# Nanobody design against a polymerase beta nucleotidyltransferase domain protein

The target is a bacterial polymerase beta nucleotidyltransferase domain-containing protein.

Target sequence: MVSDQETISSWRMKAIKEKMLLKESRERAKKIAKKCALHLAKKYRIKKAYLIGSSVGMSTFHHYSDIDLLIVGLKPELYFRALAEIYRFLPKGSELDLIPWEDAHEEIKERATTEGEILYEKPL

Starting nanobody, numbered sequentially along the chain: EVQLVESGGGLVQAGESLRLSCAASGSNAQGYITGWYRQPPGKQREGVAAITPHINVQYAESVKGRFAISKANAKNTVYLQMNSLRPEDTAVYYCKVSGMDPRYWGQGTQVTVSS

A model of the two together, with the target as the first chain:
């Protein structure tokens, strides 16, 4: 039988590894989200981009590689074109929400401004 | 908690029509963007149509003029009317509510268009 100390050490090592993988997943998601925001800034002339949701630690949900972007100033008629273009930056198995600020629920806007991360803001 | 149920899929001939429904239960989803996505066999999931809370609609270029998205807020249901179906429209169709936490997808409904 495995000793109590060996079992406890195994659980601690598993927890440390899981925490490290979670951190790495969040960092990868932030890098991809920054790419998406810069692409939107260059081609779609957006005013501001927030990263929200699980990739900034706002949520208890299990898909920390998911990307939720709240975008100020995306023209409505360009939504699916923009979405299709930034989706190409995602690795397989990752998901993305592209959320126009102008259509976002007020709760989402509040969370973005208090807990979100600004990825891009157009200079004045 | 939001639960999404897609229905209305099936096997049809090219040129025919289908109407998909996405019924949301639980939390009120009508204040959020709701969209239809599809995953053709062996391909990545792609956006098809979306409707905003302010009844603005957007379509993928491949379905413009053939598909129409609408919503019935009283029923908490979003519809996708698919006309002039083509074999390349064959896919599993999913509805999605964007901006809600957690992110919600439906289970999907199969649409198969034979030539």
């Amino acid at each position: 039988m495995v000793s109590d100390q060996e079992t406890i050490s195994s659980w601690r090592m598993k927890a440390i590894k899981e925490k490290m993988l979670l951190k790495e997943s969040r960092e990868r998601a932030k890098k991809i989200a920054k790419k998406c925001a810069l692409h939107l800034a260059k081609k779609y002339r957006i005013k501001k981009a927030y990263l929200i949701g699980s990739s900034v630690g706002m949520s208890t949900f299990h898909h920390y590689s998911d990307i939720d972007l709240l975008i100020v100033g995306l023209k409505p008629e360009l939504y699916f074109r923009a979405l299709a273009e930034i989706y190409r930056f995602l690795p397989k198995g990752s998901e993305l929400d592209l959320i126009p600020w102008e259509d976002a629920h007020e709760e989402i806007k509040e969370r973005a401004t208090t807990e979100g991360e600004i990825l891009y803001e157009k200079p004045l | 908690e939001v639960q999404l149920v897609e229905s209305g899929g099936g096997l049809v001939q090219a040129g025919e029509s289908l109407r998909l429904s996405c019924a949301a239960s639980g939390s009120n989803a009508q204040g959020y963007i709701t969209g239809w996505y599809r995953q053709p066999p062996g391909k990545q999931r792609e956006g098809v149509a979306a409707i905003t809370p302010h009844i603005n609609v957007q379509y993928a270029e491949s379905v413009k003029g053939r598909f129409a998205i609408s919503k019935a807020n009283a029923k908490n249901t979003v519809y996708l009317q698919m006309n002039s179906l083509r074999p390349e429209d064959t896919a599993v169709y999913y509805c999605k509510v964007s901006g809600m936490d957690p992110r919600y997808w439906g289970q999907g409904t199969q649409v198969t268009v034979s030539s």

All structures and binding effects here are computed predictions, and none is a measurement.

## CDR3 and its neighbours

What happens with G31A and D101E, given that the binder's Gly31 grazes target Asp103 and His105, and its Asp101 forms a salt bridge with target Arg111? The pair is predicted to be tolerated, with no real change. Ala31 only brushes His105, while Glu101 gives up the bridge and lies against target Gly53, near the like-charged Asp68. The bridge appears dispensable, and the starting design stays.

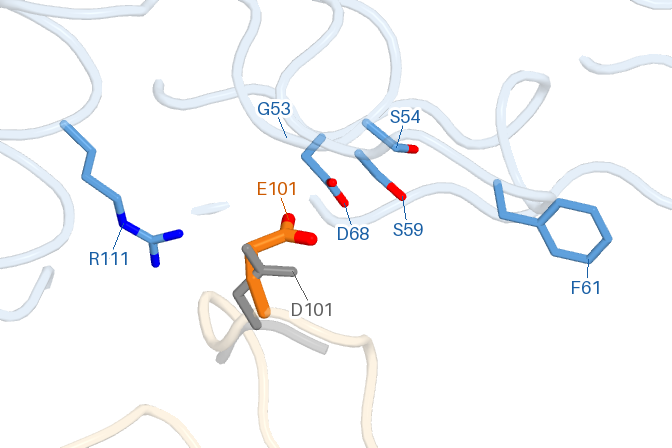
D101E near target Gly53, Asp68 and Arg111, with the old side chain gray, the new one orange and target residues blue. These views use one predicted model apiece and draw its polar contacts as dashes; the text counts only contacts that most of the models share.

The binder's Ala50 rests on target Phe80, and its Gly99 backbone hydrogen-bonds to target Asp97. How do A50W and G99F fare? They are predicted to be damaging. The binder has no reliable placement, so new contacts cannot be read. Either ring might crowd a space that held a tiny residue.

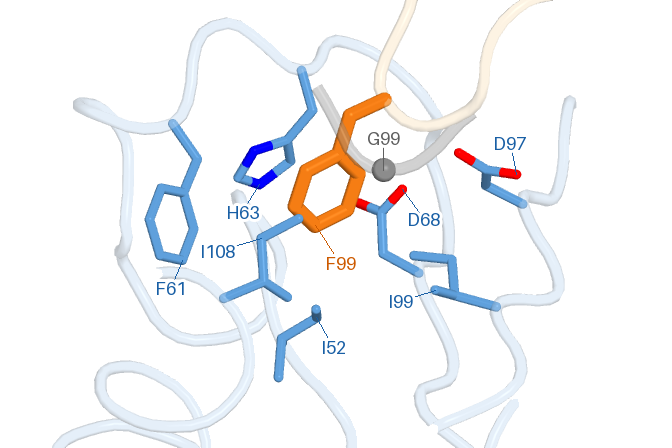
G99F with target Phe61, Asp97, Ile99 and Ile108.

What about G31T with R103Q? Binder Gly31 is peripheral, whereas binder Arg103 lies along target Glu95 and forms salt bridges with Asp66, Asp68 and Asp97. The predicted effect is neutral. Thr31 skims target His105, and Gln103 hydrogen-bonds to Asp68 and leans on Asp97. This acidic patch apparently does not require a positive partner at 103.

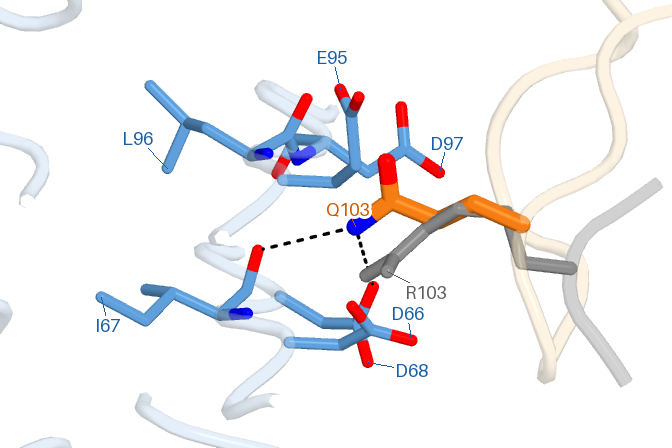
R103Q with target Asp66, Asp68, Glu95 and Asp97.

The binder's Ile33 contacts target Pro100 and Asp103, and its Gly99 holds Asp97 through the backbone. What follows from I33T and G99T? This mutant is predicted to be severely damaging, and its position on the target is uncertain. Threonine offers less nonpolar surface than isoleucine and less backbone freedom than glycine, and either could matter.

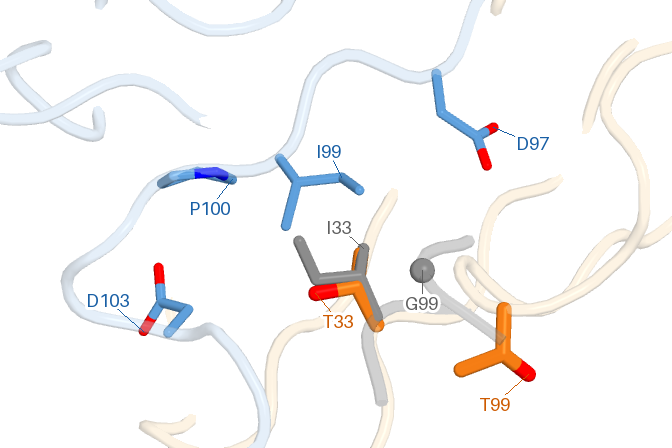
G99T and I33T overlaid on the earlier design's pose, with target Asp97, Ile99, Pro100 and Asp103.

How does the binder respond to G31Q and S98Q, which replace the peripheral Gly31 and the Ser98 that hydrogen-bonds to target Asp97? Both together are predicted to be tolerated, without gain. Gln31 hydrogen-bonds to target His105, and Gln98 to Tyr79 while touching Asp97. The binder loses its Gln58 bond to the Pro76 backbone and its Asp101 bridge to Arg111, so gains and losses may cancel.

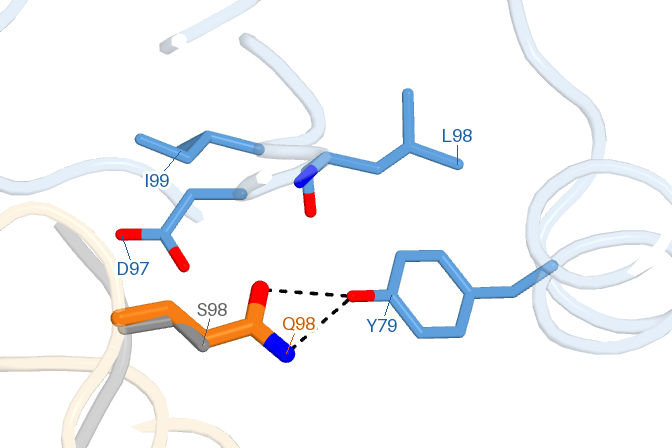
S98Q with target Tyr79 and Asp97.

Binder Ser98 and Gly99 both hydrogen-bond to target Asp97. What if they take on charges, as S98K and G99D? The prediction is that this is highly damaging, with no dependable binding arrangement. An aspartate beside Asp97 could be repelled, but the lysine may share the blame.

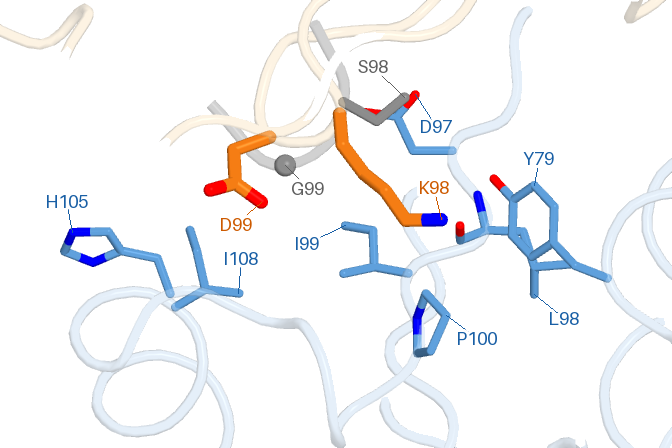
S98K and G99D overlaid on the earlier design's pose, with target Tyr79, Asp97 and Ile99.

What comes of D101S and P102G, where binder Asp101 pairs with target Arg111 and Pro102 makes no lasting contact? They are predicted to be neutral. Neither new residue engages the target. The binder loses its Arg45 bridge to Glu95 and Gly99 bond to Asp97, but its His54 and Asn56 gain contacts with Asp103, and its Met100 with Ile108. These may compensate, and the starting design remains the best design so far.

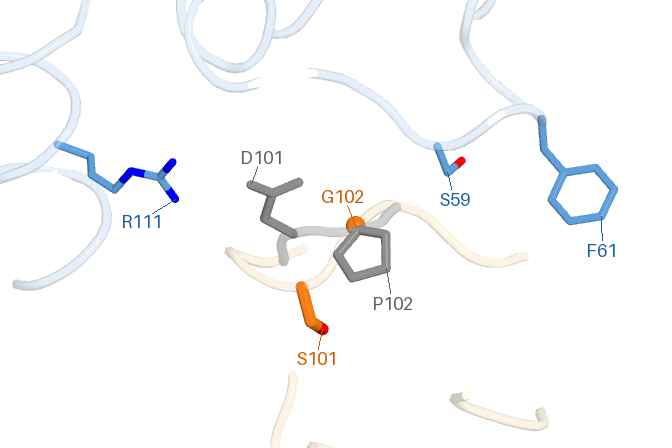
D101S and P102G with target Ser59, Phe61 and Arg111.

## CDR2 and binder position 103

The binder's Thr52 touches target Asp103, and its Arg103 bridges to Asp66, Asp68 and Asp97. What do T52F and R103Y do? The mutant is predicted to be strongly advantageous and becomes the best design so far. Phe52 reaches target Tyr79 and Pro100 as well as Asp103, while Tyr103 hydrogen-bonds to Asp66 and lies over Asp68 and Asp97. Binder Pro53 also meets Asp103. Covering the rings of Tyr79 and Pro100 plausibly helps, though neither replacement is tested alone.

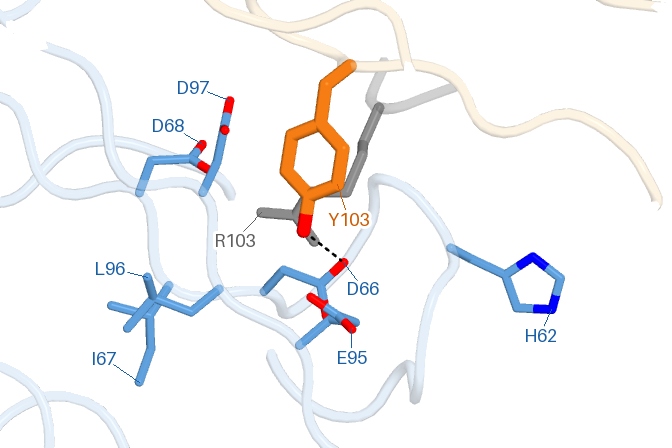
R103Y with target Asp66, Asp68, Glu95 and Asp97.

In that design, binder His54 only skims target Glu102 and Asp103, while Tyr103 holds Asp66, Asp68 and Asp97. Where do H54S and Y103A lead? They are predicted to be advantageous, making this the best design so far, with Phe52, Ser54 and Ala103 carried forward. Ser54 hydrogen-bonds to target Asp103, Ala103 keeps only the Asp97 contact, and binder Trp105 settles against Glu95. A short hydroxyl side chain may suit Asp103, and the ring at binder position 103 seems unnecessary.

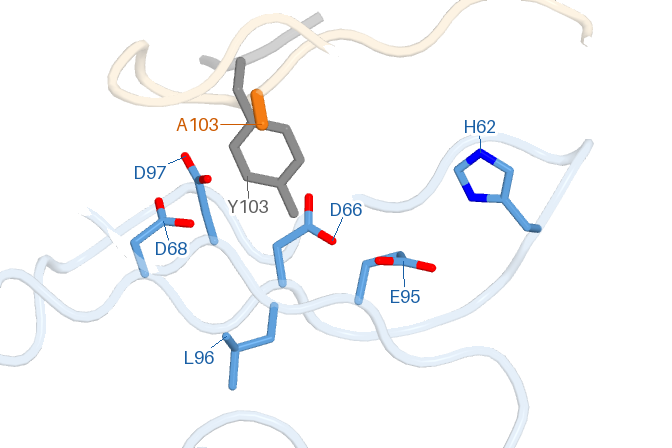
Y103A with target Asp66, Asp68 and Asp97.

## Around target Tyr79, Asp97 and Pro100

Binder Ile33 now sits against target Pro100, and binder Pro53 against Asp103. What is the effect of I33F with P53A? A heavily damaging one is predicted. Phe33 spreads across target Tyr79, Ile99 and Pro100, while Ala53 hardly reaches Asp103. In CDR3, Gly99 loses its bond to Asp97 and Ala103 its contact there. The larger ring may disturb the neighbouring loop.

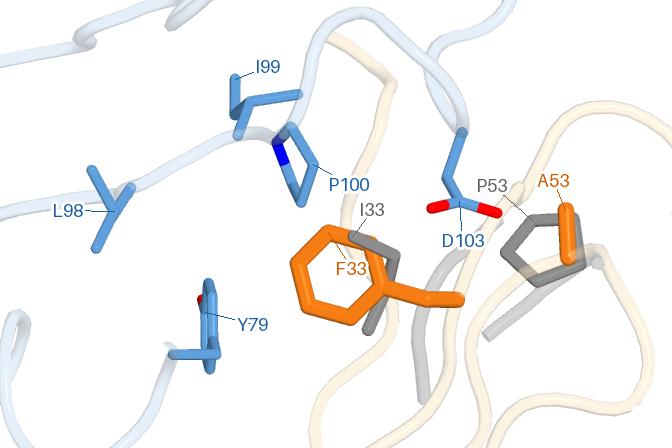
I33F and P53A with target Tyr79, Ile99, Pro100 and Asp103.

How do N56K and S98K fare, when binder Asn56 has no regular partner and Ser98 hydrogen-bonds to target Asp97? They too are predicted to be very damaging. Lys56 merely grazes target Pro76, and Lys98 bonds to Tyr79 and touches Asp97 without a salt bridge. Binder Gln44 and Lys96 lose their bonds to the backbones of target Tyr87 and Leu96, suggesting that lysine fits at a cost to its surroundings.

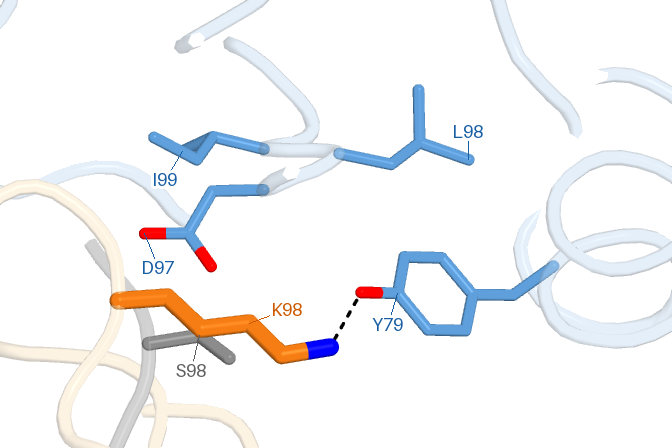
S98K with target Tyr79, Asp97 and Ile99.

Binder Gln58 lies across target Pro76 and Phe80, and Ile33 meets Pro100. What if I33F is paired with Q58V? This is predicted to be damaging. Val58 keeps the same partners and Phe33 adds Tyr79 and Ile99, but the binder's framework residues Tyr37 and Gln44 let go of target Leu83 and Tyr87. Local gains may be unseating the framework.

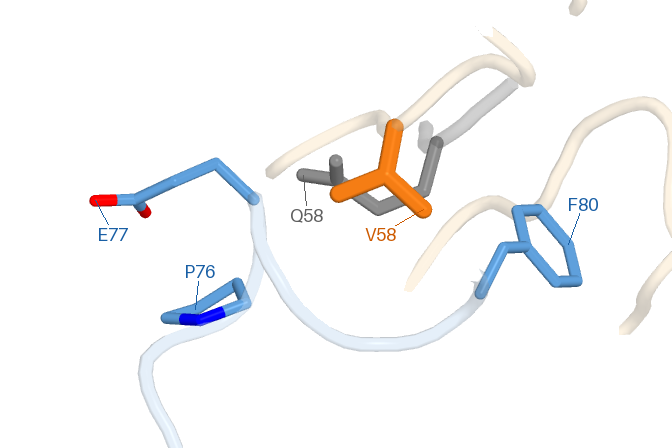
Q58V with target Pro76, Glu77 and Phe80.

What results from combining P53A and S98K, at the binder's contacts with target Asp103 and Asp97 respectively? The combination is predicted to be severely damaging. Ala53 almost leaves Asp103. Lys98 forms salt bridges with target Asp68 and Asp97, but the binder shifts, parting its Ile33 from Pro100, Tyr37 from Leu83 and Lys96 from the Leu96 backbone. The charge pairs apparently cannot repay the lost fit.

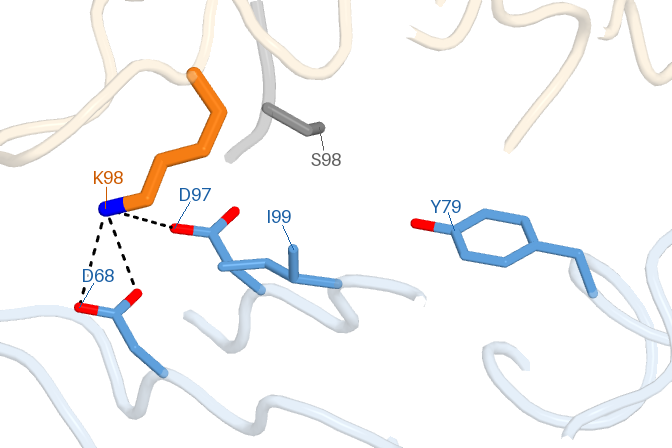
S98K with target Asp68, Tyr79 and Asp97.

And what of I33F with S98K, replacing the binder's contact with target Pro100 and its serine bond to Asp97? Again the prediction is strongly damaging. The binder moves, with Phe33 meeting target Tyr79 instead of Pro100, and Lys98 bridging to Asp68 and Asp97. Binder Lys96 and Gly99 lose their hydrogen bonds to the target's strand, probably a poor exchange.

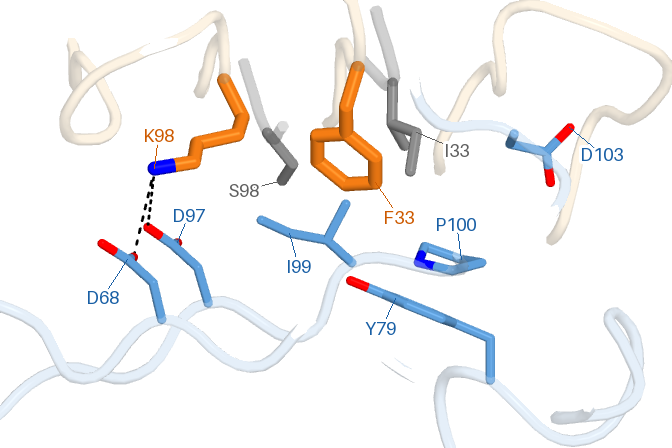
S98K and I33F with target Asp68, Tyr79, Asp97 and Pro100.

Binder Gly31 grazes target Asp103, close to the Ile33 contact with Pro100. How does G31V with I33F compare? It is predicted to be highly damaging. Val31 brushes target His105, Phe33 stays on Pro100, and binder Gly99 loses its Asp97 bond. These modest changes hardly explain the size of the drop. Phe33 is the likelier cause, since position 31 accepted other replacements.

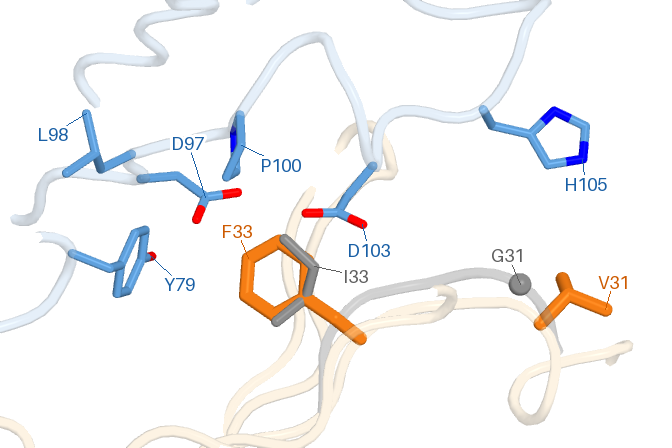
I33F and G31V with target Asp97, Pro100, Asp103 and His105.

## Around target Asp103 and His105

What happens with Y32L and P53A, where binder Tyr32 leans on target His105 and Pro53 on Asp103? The pair is predicted to be damaging. Leu32 finds no stable partner, though the Ala53 backbone bonds to Asp103. Binder Gly99 switches from Asp97 to the His105 backbone, and Lys96 releases target Leu96. Tyrosine's ring may help keep the loops in place.

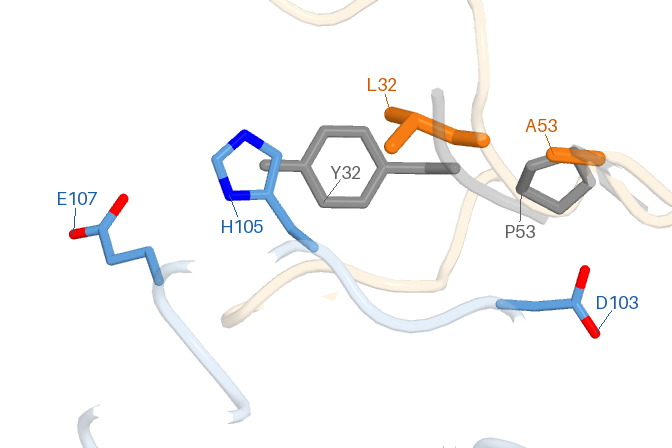
Y32L and P53A with target Asp103, His105 and Glu107.

How do Y32R and S98I perform in place of the binder's ring on target His105 and hydroxyl on Asp97? A damaging effect is predicted. Arg32 keeps His105 and adds a salt bridge to target Glu107, but Ile98 touches Asp97 without bonding. The binder also loses contacts with target Leu83, Tyr87 and Leu96. A nonpolar side chain probably suits the Asp97 carboxylate poorly.

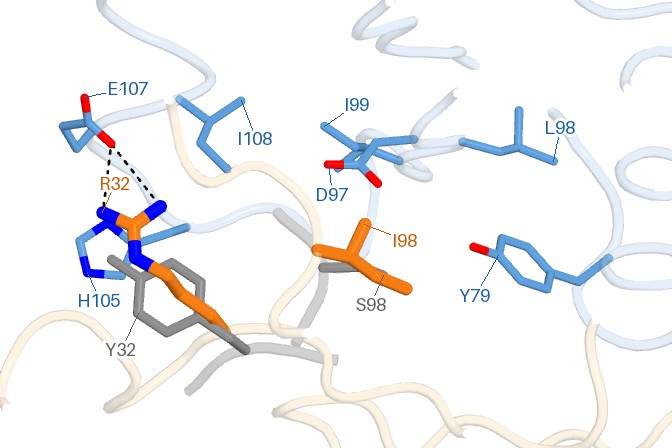
Y32R and S98I with target Asp97, His105 and Glu107.

What about Y32I and S98N, at those same contacts with target His105 and Asp97? This mutant is predicted to be very damaging. Asn98 preserves the hydrogen bond, but Ile32 falls out of contact and binder Asp101 no longer nestles against Arg111. Losing His105 may contribute, though the contacts do not fully account for so large a change.

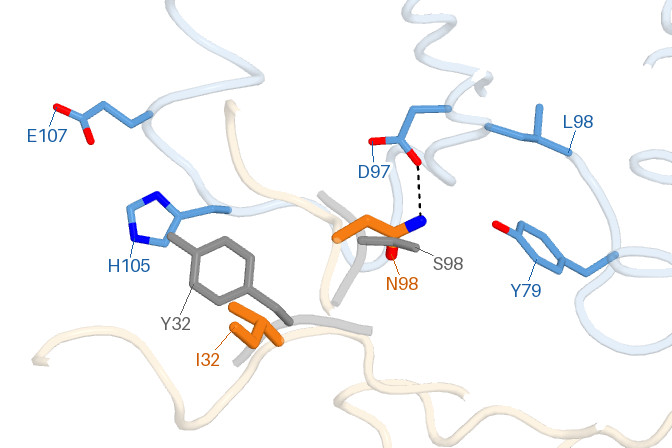
S98N and Y32I with target Tyr79, Asp97 and His105.

Binder Phe52 spans target Tyr79, Pro100 and Asp103, and Pro53 adjoins Asp103. What do F52H and P53Y bring? They are predicted to be severely damaging. His52 keeps Tyr79 and hydrogen-bonds to Asp103 but loses Pro100, while Tyr53 lies against Asp103. Binder Gln44 and Gly99 lose their bonds to Tyr87 and Asp97. The smaller, polar ring may cover this surface poorly, and removing proline may loosen the loop.

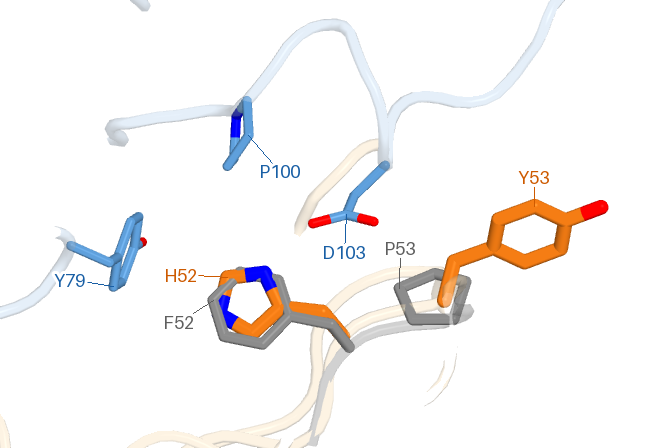
F52H and P53Y with target Tyr79, Pro100 and Asp103.

## The whole interface

The best design overall carries T52F, H54S and R103A. It has a confidently modelled interface and is predicted to bind far better than the start.

Final sequence: EVQLVESGGGLVQAGESLRLSCAASGSNAQGYITGWYRQPPGKQREGVAAIFPSINVQYAESVKGRFAISKANAKNTVYLQMNSLRPEDTAVYYCKVSGMDPAYWGQGTQVTVSS

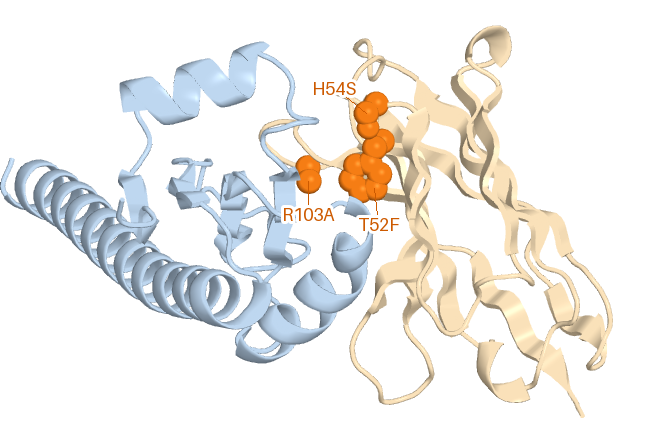
The final complex, with the target pale blue, the binder pale orange and side chains that differ from the start as orange spheres.

The predictions favor nonpolar cover for target Tyr79 and Pro100, supplied by binder Phe52 and Ile33. Around these, they favor Pro53 and a small hydrogen-bonding Ser54 at target Asp103, and the Tyr32 ring at His105. Binder Tyr37, Ala50 and Gln58 cover target Phe80, while framework residues Tyr37, Gln44 and Arg45 hold Leu83, Tyr87 and Glu95.

At target Asp97, the favored arrangement is a salt bridge from binder Lys96, a small polar Ser98 and a bare Gly99. Alanine suffices at binder position 103, and positions 31 and 101 allowed some variation in the starting design.

Although replacements were always tested in pairs, the predictions argue against phenylalanine at binder position 33, lysine at 98, any side chain at 99, and giving up Tyr32 or Pro53. On this acidic surface, they favor preserving the close fit over adding salt bridges.